The target is a PilZ domain-containing protein from an Acidobacteriota bacterium, and the sequence may cover just one of its domains.

Target: MTAPAPKRSSRSRRRFPRYQLDIRIVVHVFRAGVNSTVWGRSTVIGQEGIGGTLTGDLEVGEVVGLEFTLPLSRQPTKLRAIVRYKNGFQYGLEFLAMDAMQREAIRRACGILPLSS

The binder is a nanobody, which starts as: EVQLVESGGGLVRAGGSLRLSCAASLRTSSYGIYNMGWFRQDPGKEREFVAAISWRDGNPSYPDSVKGRFTISKDNARNAVYLQMNNLKPEDTAVYYCAVKAISIRTGGFANYWGQGTQVTVSS

Structure prediction before any mutation:
């Protein structure tokens, strides 16, 4: 289940498609000089972010390391993400600083996944 | 600070039903319940989300794998949640853990607490 997207102007339809994806995700949290790991599973992915359920707690606005292996990929995707929302155990994370290869891998995976309702 | 007691697991044939229960004990007045729910874990795998319910508004959430088969409910007076599991499949075999996301009354911060788990086994 995804949280509602923020409202956008009528000239901009900034709500990108979301696709159903149930894969393992690993979140690397760095707080007060201490590294820790939070695990979970995704529920949705889009070109700008990933949503899922996590076993640990994150704060909205927190920047984390994010690791997951996309369909059609042999290697994990590792990138930074920012926590945009949380609702109970569910979180939405927006991807940061993607390179061209990472963007393409996400695009290819989304091309074979069912649209999220 | 928060203690969880699960019950209701067991062995059932495919197509059968089970009802899991979990009660939270808030030993101090420092925390309230924000969300409660259930996760499950297959041997050698990560815990998987099964169901949660918002403590304030009662809105449930489920992954697609259990929608229509599992129902979560709560009893605010008892600080308890229940998971009704219908049309069980062998794939539902796992240890089921109750989870609470507690909110600090003093700081507004969150903390997750877990039960010790109850085994659910679905035979063919």
């Amino acid at each position: 289940m995804t949280a509602p997207a923020p409202k956008r102007s009528s000239r901009s339809r900034r709500r990108f498609p979301r696709y159903q994806l149930d894969i393992r995700i690993v979140v690397h949290v760095f707080r007060a000089g201490v590294n820790s790991t939070v695990w979970g599973r995704s529920t949705v992915i889009g070109q700008e972010g990933i949503g899922g359920t996590l076993t640990g707690d994150l704060e909205v606005g927190e920047v984390v390391g994010l690791e997951f292996t996309l369909p059609l990929s042999r290697q994990p995707t590792k990138l930074r993400a920012i926590v945009r929302y949380k609702n109970g155990f569910q979180y939405g994370l927006e991807f940061l600083a993607m390179d061209a290869m990472q963007r393409e891998a996400i695009r290819r995976a989304c091309g074979i996944l069912p649209l999220s309702s | 600070e928060v203690q969880l007691v699960e019950s209701g697991g067991g062995l059932v044939r495919a197509g059968g039903s089970l009802r899991l229960s979990c009660a939270a004990s808030l030993r101090t007045s420092s925390y309230g319940i924000y969300n409660m729910g259930w996760f499950r874990q297959d041997p050698g795998k990560e815990r998987e989300f099964v169901a949660a319910i918002s403590w304030r508004d009662g809105n449930p959430s489920y992954p697609d794998s259990v929608k229509g088969r599992f129902t979560i409910s709560k009893d605010n007076a008892r600080n308890a949640v229940y998971l009704q599991m219908n049309n069980l499949k062998p794939e539902d075999t796992a240890v089921y853990y109750c989870a609470v996301k507690a909110i600090s009354i003093r700081t507004g911060g969150f903390a997750n607490y877990w039960g010790q788990g109850t085994q659910v086994t679905v035979s063919s």

The site spans strand residues R24, R41, T53, L54, K86, Q90 and Y91 of the target, and loop residues T55, G56, D57, E59, G88 and F89. Both chains are numbered sequentially, without an antibody scheme, and all mutations are in the binder. Structures and binding changes alike are computed, not measured, with each outcome reflecting how a model rates that variant's interface.

Round 1 makes S61T in CDR2 and K101R in CDR3. The starting design has no reliable pose, so neither old residue has contacts to describe. True or false: this variant would outperform the start.

Prediction: False, it would underperform. Its placement is also uncertain, leaving no contacts to explain the decline.

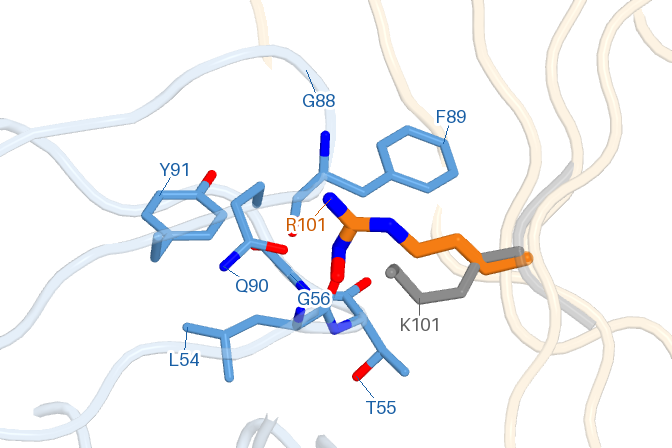
K101R near target G56, F89 and Y91, with the old binder laid onto the new pose; close-ups show old side chains in gray, new ones in orange and target residues in blue. Here and below, any dashes link polar atoms that lie close in one sampled model; some don't hold up in repeat predictions, and the text doesn't count them.

Round 2 makes A111K in CDR3 of the same starting design. Does binding go up, go down or stay flat?

Prediction: Up, and this becomes the best design so far. A pose emerges, yet K111 makes no steady target contact. The lysine may act indirectly, perhaps through the shape of its loop.

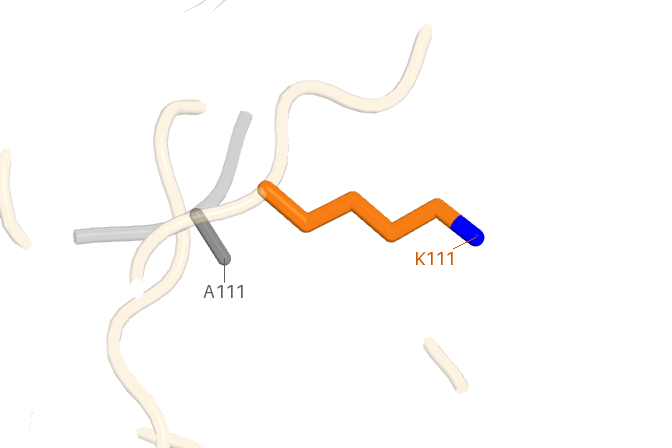
A111K, with no target residue near enough to draw.

Round 3 combines S61R and N112D. S61 grazes target Q90, while N112, in CDR3, hydrogen-bonds to the backbone of target T55 and rests against G56. Does the pair compromise binding relative to the best design so far?

Prediction: Yes, severely, and the pose becomes uncertain. Aspartate lacks asparagine's side-chain hydrogen-bond donor and would bring negative charge near target D57, though the bulky R61 could also contribute.

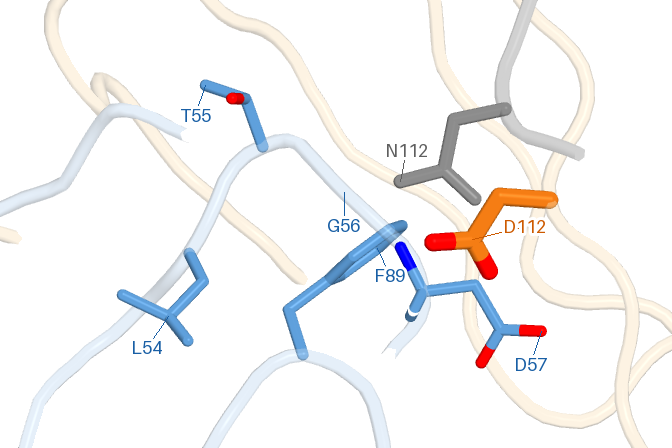
N112D beside target T55, G56 and D57.

Round 4 makes P60S, S61T, K101N and N112K. P60 has no steady contact, and S61 and N112 sit as before. K101 forms a salt bridge with target D57, lies against F89 and hydrogen-bonds to Y91. True or false: this variant would beat the best design so far.

Prediction: False, it would fall far short, with no dependable pose. Asparagine has neither lysine's reach nor its charge, a plausible cost, but these mutations cannot be judged separately.

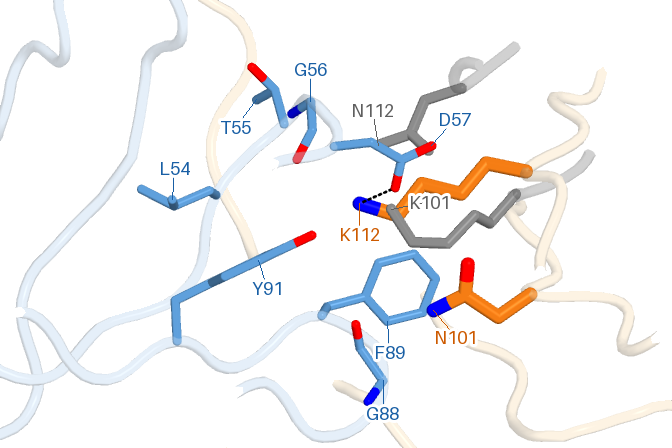
N112K and K101N near target T55, D57, F89 and Y91.

Round 5 pairs N35Q with N112D. N35, in CDR1, rests on target G88, and N112 holds the T55 backbone. Up, down or flat?

Prediction: Down, sharply, and the model cannot place the binder with confidence. Both variants carrying N112D fare badly, which casts suspicion on the aspartate without isolating it.

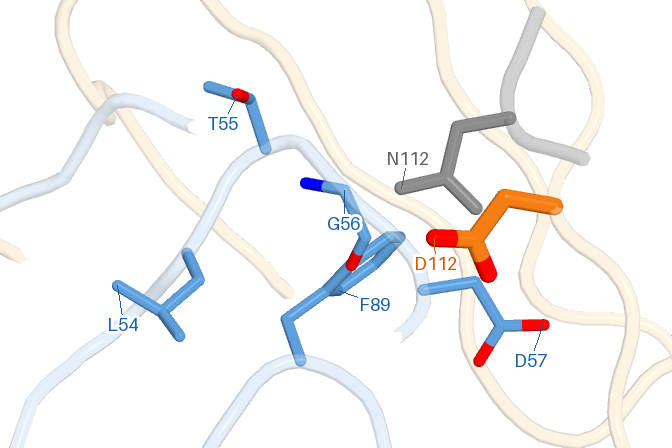
N112D with target L54 through D57 and F89.

Round 6 makes K101R and F110P. K101 engages target D57, F89 and Y91, and F110, also in CDR3, lies against D57. Is binding compromised?

Prediction: Yes, heavily, with no trustworthy pose. Arginine keeps the charge but may fit lysine's space poorly, while proline restricts the backbone and removes its NH donor. Either could be responsible.

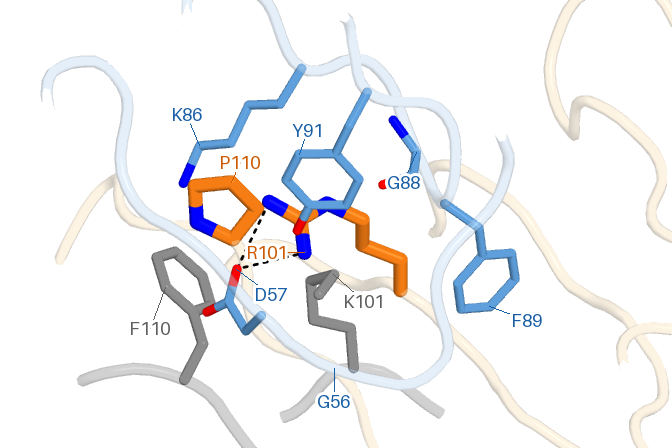
K101R and F110P near target D57, K86, F89 and Y91.

Round 7 makes F110T and N112T, replacing the ring against target D57 and the amide that bonds to the T55 backbone. True or false: this variant would outperform the best design so far.

Prediction: True, by a wide margin, and both mutations carry forward. T110 hydrogen-bonds to target D57 and K86 and uses its backbone to bond with E59. T112 bonds to D57 through both backbone and side chain. Elsewhere, binder Y34 gains packing and a hydrogen bond with the target's G88 backbone, and binder F39 settles against target T53. Small hydroxyl side chains seem to suit this charged patch, since they can both donate and accept hydrogen bonds. The credit belongs to the pair.

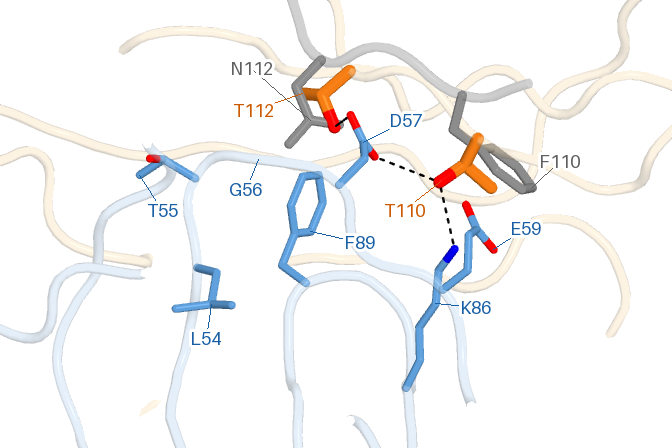
N112T and F110T near target D57, E59 and K86.

Round 8 makes Y34Q and S61D. Y34, in CDR1, has those contacts with target G88, and S61 only brushes Q90. Which way does binding move: up, down or flat?

Prediction: Flat, so neither is kept. Q34 has no steady contact and binder K101 loses a hydrogen bond to the target's G56 backbone, while D61 gains one to Q90. These changes may offset each other, or each may matter little.

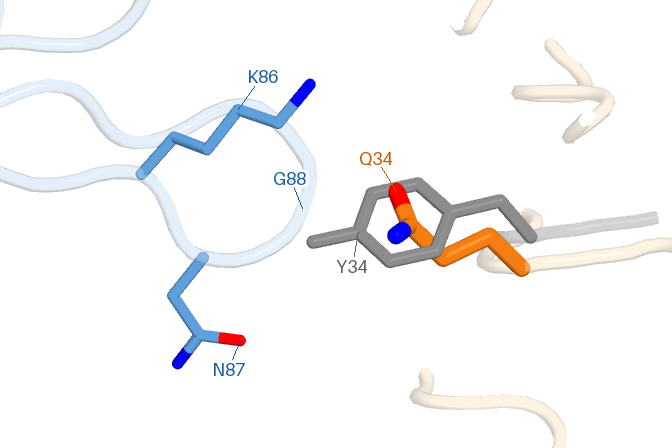
Y34Q near target K86, N87 and G88.

Round 9 makes K111R alone, at a position that just grazes target D57. Does it compromise binding?

Prediction: No, it roughly matches the best design so far, and lysine stays. Arginine also only grazes D57, so either long, positive side chain appears acceptable here.

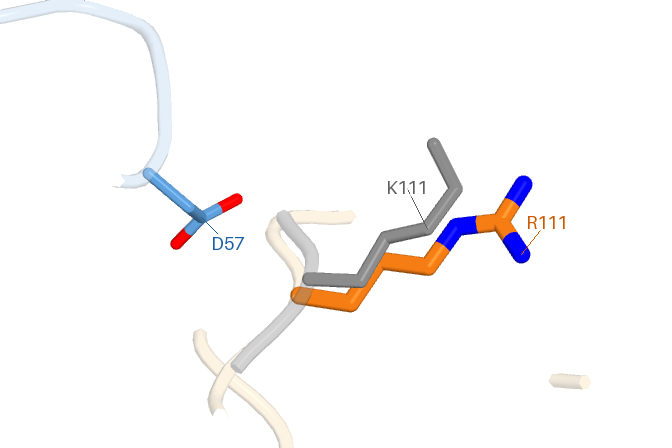
K111R beside target D57.

Round 10 makes K101T and T110H. K101 contacts target G56, D57, G88, F89 and Y91, while T110 bonds to D57, E59 and K86. True or false: the variant would bind better than the best design so far.

Prediction: False, it would do far worse. T101 only skims G88 and F89, and H110 merely leans on K86. Binder Y34 trades its hydrogen bond to target G88 for one to N87, and T112 gains packing on F89. These apparently cannot replace the lost salt bridge and hydrogen bonds around D57.

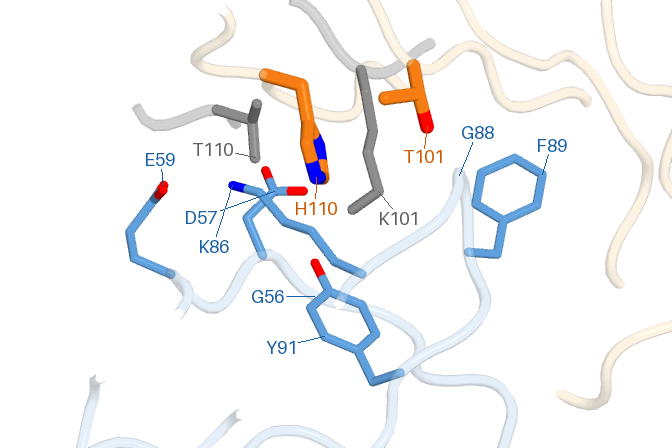
K101T and T110H near target D57, E59, K86, F89 and Y91.

Round 11 makes Y31S and Y34R in CDR1, with A102V and I105Y in CDR3. Of the old residues, only Y34 has steady target contact, at G88. Up, down or flat?

Prediction: Up, and all four enter the best design so far. None of the new residues touches the target steadily, so contacts do not explain the gain, and no single mutation can claim it. Y34's hold on G88 seems dispensable.

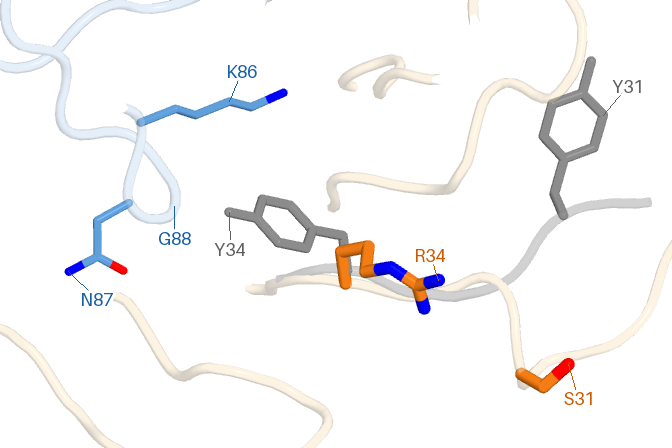
Y34R and Y31S, with target K86, N87 and G88.

Round 12 makes M36F in CDR1 and R106E in CDR3. M36 brushes target F89, and R106 has no steady partner. Do they compromise binding?

Prediction: No, the result is about even, and they are not kept. F36 still only brushes F89 and E106 finds no partner, which probably explains why a ring and a charge reversal pass unnoticed.

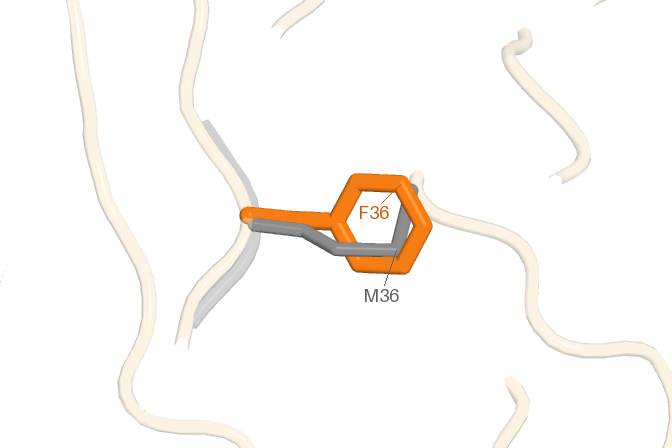
M36F, with no target residue within drawing range.

Round 13 makes G37A, A99G, G109S and T112D. G37 grazes target F89 and A99 rests against it, G109 skims E59, and T112 hydrogen-bonds to D57. True or false: this variant would outperform the best design so far.

Prediction: False, it would trail far behind, with its pose in doubt. D112 could repel D57, and G99 removes a methyl group from beside F89, though the glycine replacements may matter too.

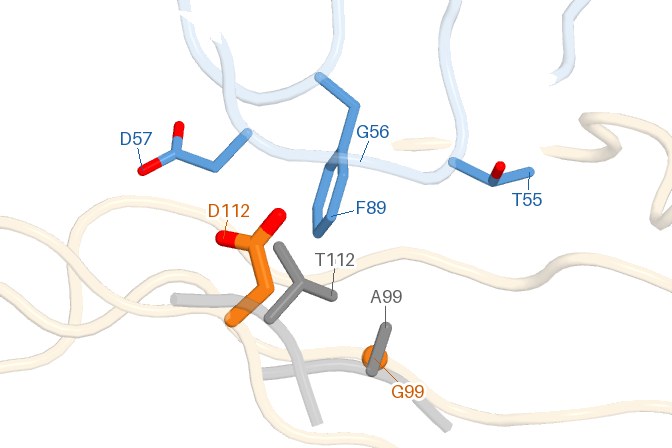
T112D and A99G near target D57 and F89.

Round 14 makes N35D and P60T. N35 lies against target G88, while P60, in CDR2, has no steady contact. Is the effect up, down or flat?

Prediction: Flat, and the best design so far stands. D35 keeps the packing, likely because it is nearly asparagine's shape, and T60 finds no partner. Binder K101 loses its bond to the target's G56 backbone at no apparent cost.

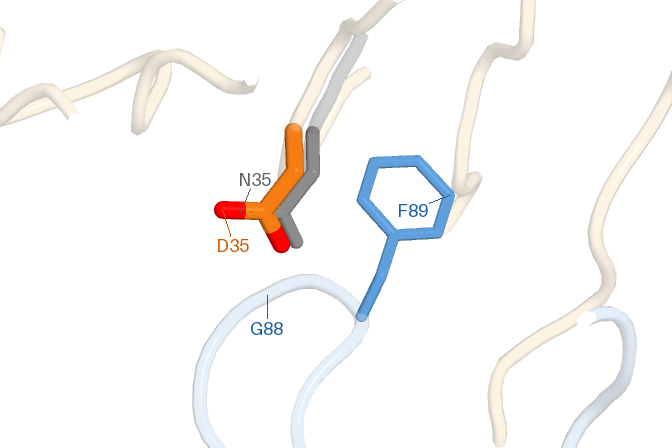
N35D beside target G88 and F89.

Round 15 pairs N35D with G109R, changing the residue against target G88 and the one skimming E59. Is binding compromised?

Prediction: No, the two designs about tie, and neither mutation is kept. D35 stays against G88. R109 lies along target E59 but nears the like-charged target R31, binder R34 approaches target K86, and K101 again loses its G56 bond. Repulsion may cancel any benefit from the added packing.

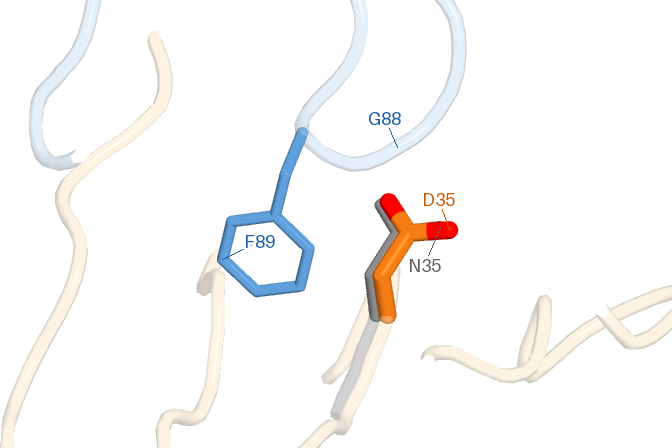
N35D with target G88 and F89.

Round 16 makes N35E, G37Y, A99G and T112S. N35 meets target G88, G37 and A99 sit by F89, and T112 bonds to D57. True or false: this variant would beat the best design so far.

Prediction: False, it would be far weaker, with no reliable pose. Serine keeps the hydroxyl but lacks threonine's methyl, tyrosine may crowd F89, and glutamate lengthens position 35. A99G also recurs from round 13, so no single cause stands out.

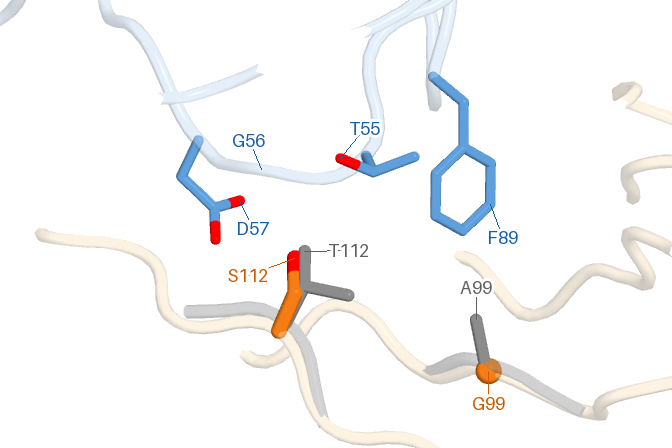
T112S and A99G near target D57 and F89, with the variant laid onto the earlier design's pose.

The overall best comes from round 11 and carries Y31S, Y34R, A102V, I105Y, F110T, A111K and N112T. It is predicted to bind far better than the start, with a confidently modelled interface.

Final design: EVQLVESGGGLVRAGGSLRLSCAASLRTSSSGIRNMGWFRQDPGKEREFVAAISWRDGNPSYPDSVKGRFTISKDNARNAVYLQMNNLKPEDTAVYYCAVKVISYRTGGTKTYWGQGTQVTVSS

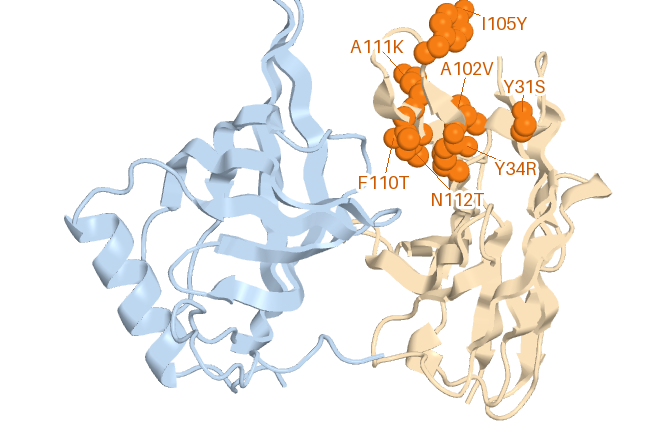
The final complex, with the target pale blue, the binder pale orange and side chains that differ from the start as orange spheres.

What does this target want? The predictions favor a polar grip on its D57. Binder K101 supplies a long, positive side chain that pairs with D57 and reaches F89 and Y91. Small hydroxyl-bearing threonines at 110 and 112 also bond to D57, with T110 extending the network to E59 and K86. Lysine or arginine serves at 111.

Around that grip, the predictions favor nonpolar packing on target F89 from binder F39, A52 and A99, and asparagine or aspartate at 35 against G88. The framework contributes too: F39 and W114 cover target T55, F49 meets T53, and E46 forms salt bridges with R24 and R41. F39, E46, F49, A52 and W114 are never varied, so their importance is inferred from the structure alone.

The predictions disfavor variants that replace K101, put a charge at 112, use proline or histidine at 110, lengthen 35, or change G37 and A99 together. Each of those comes bundled with other mutations, so these cautions are inferences.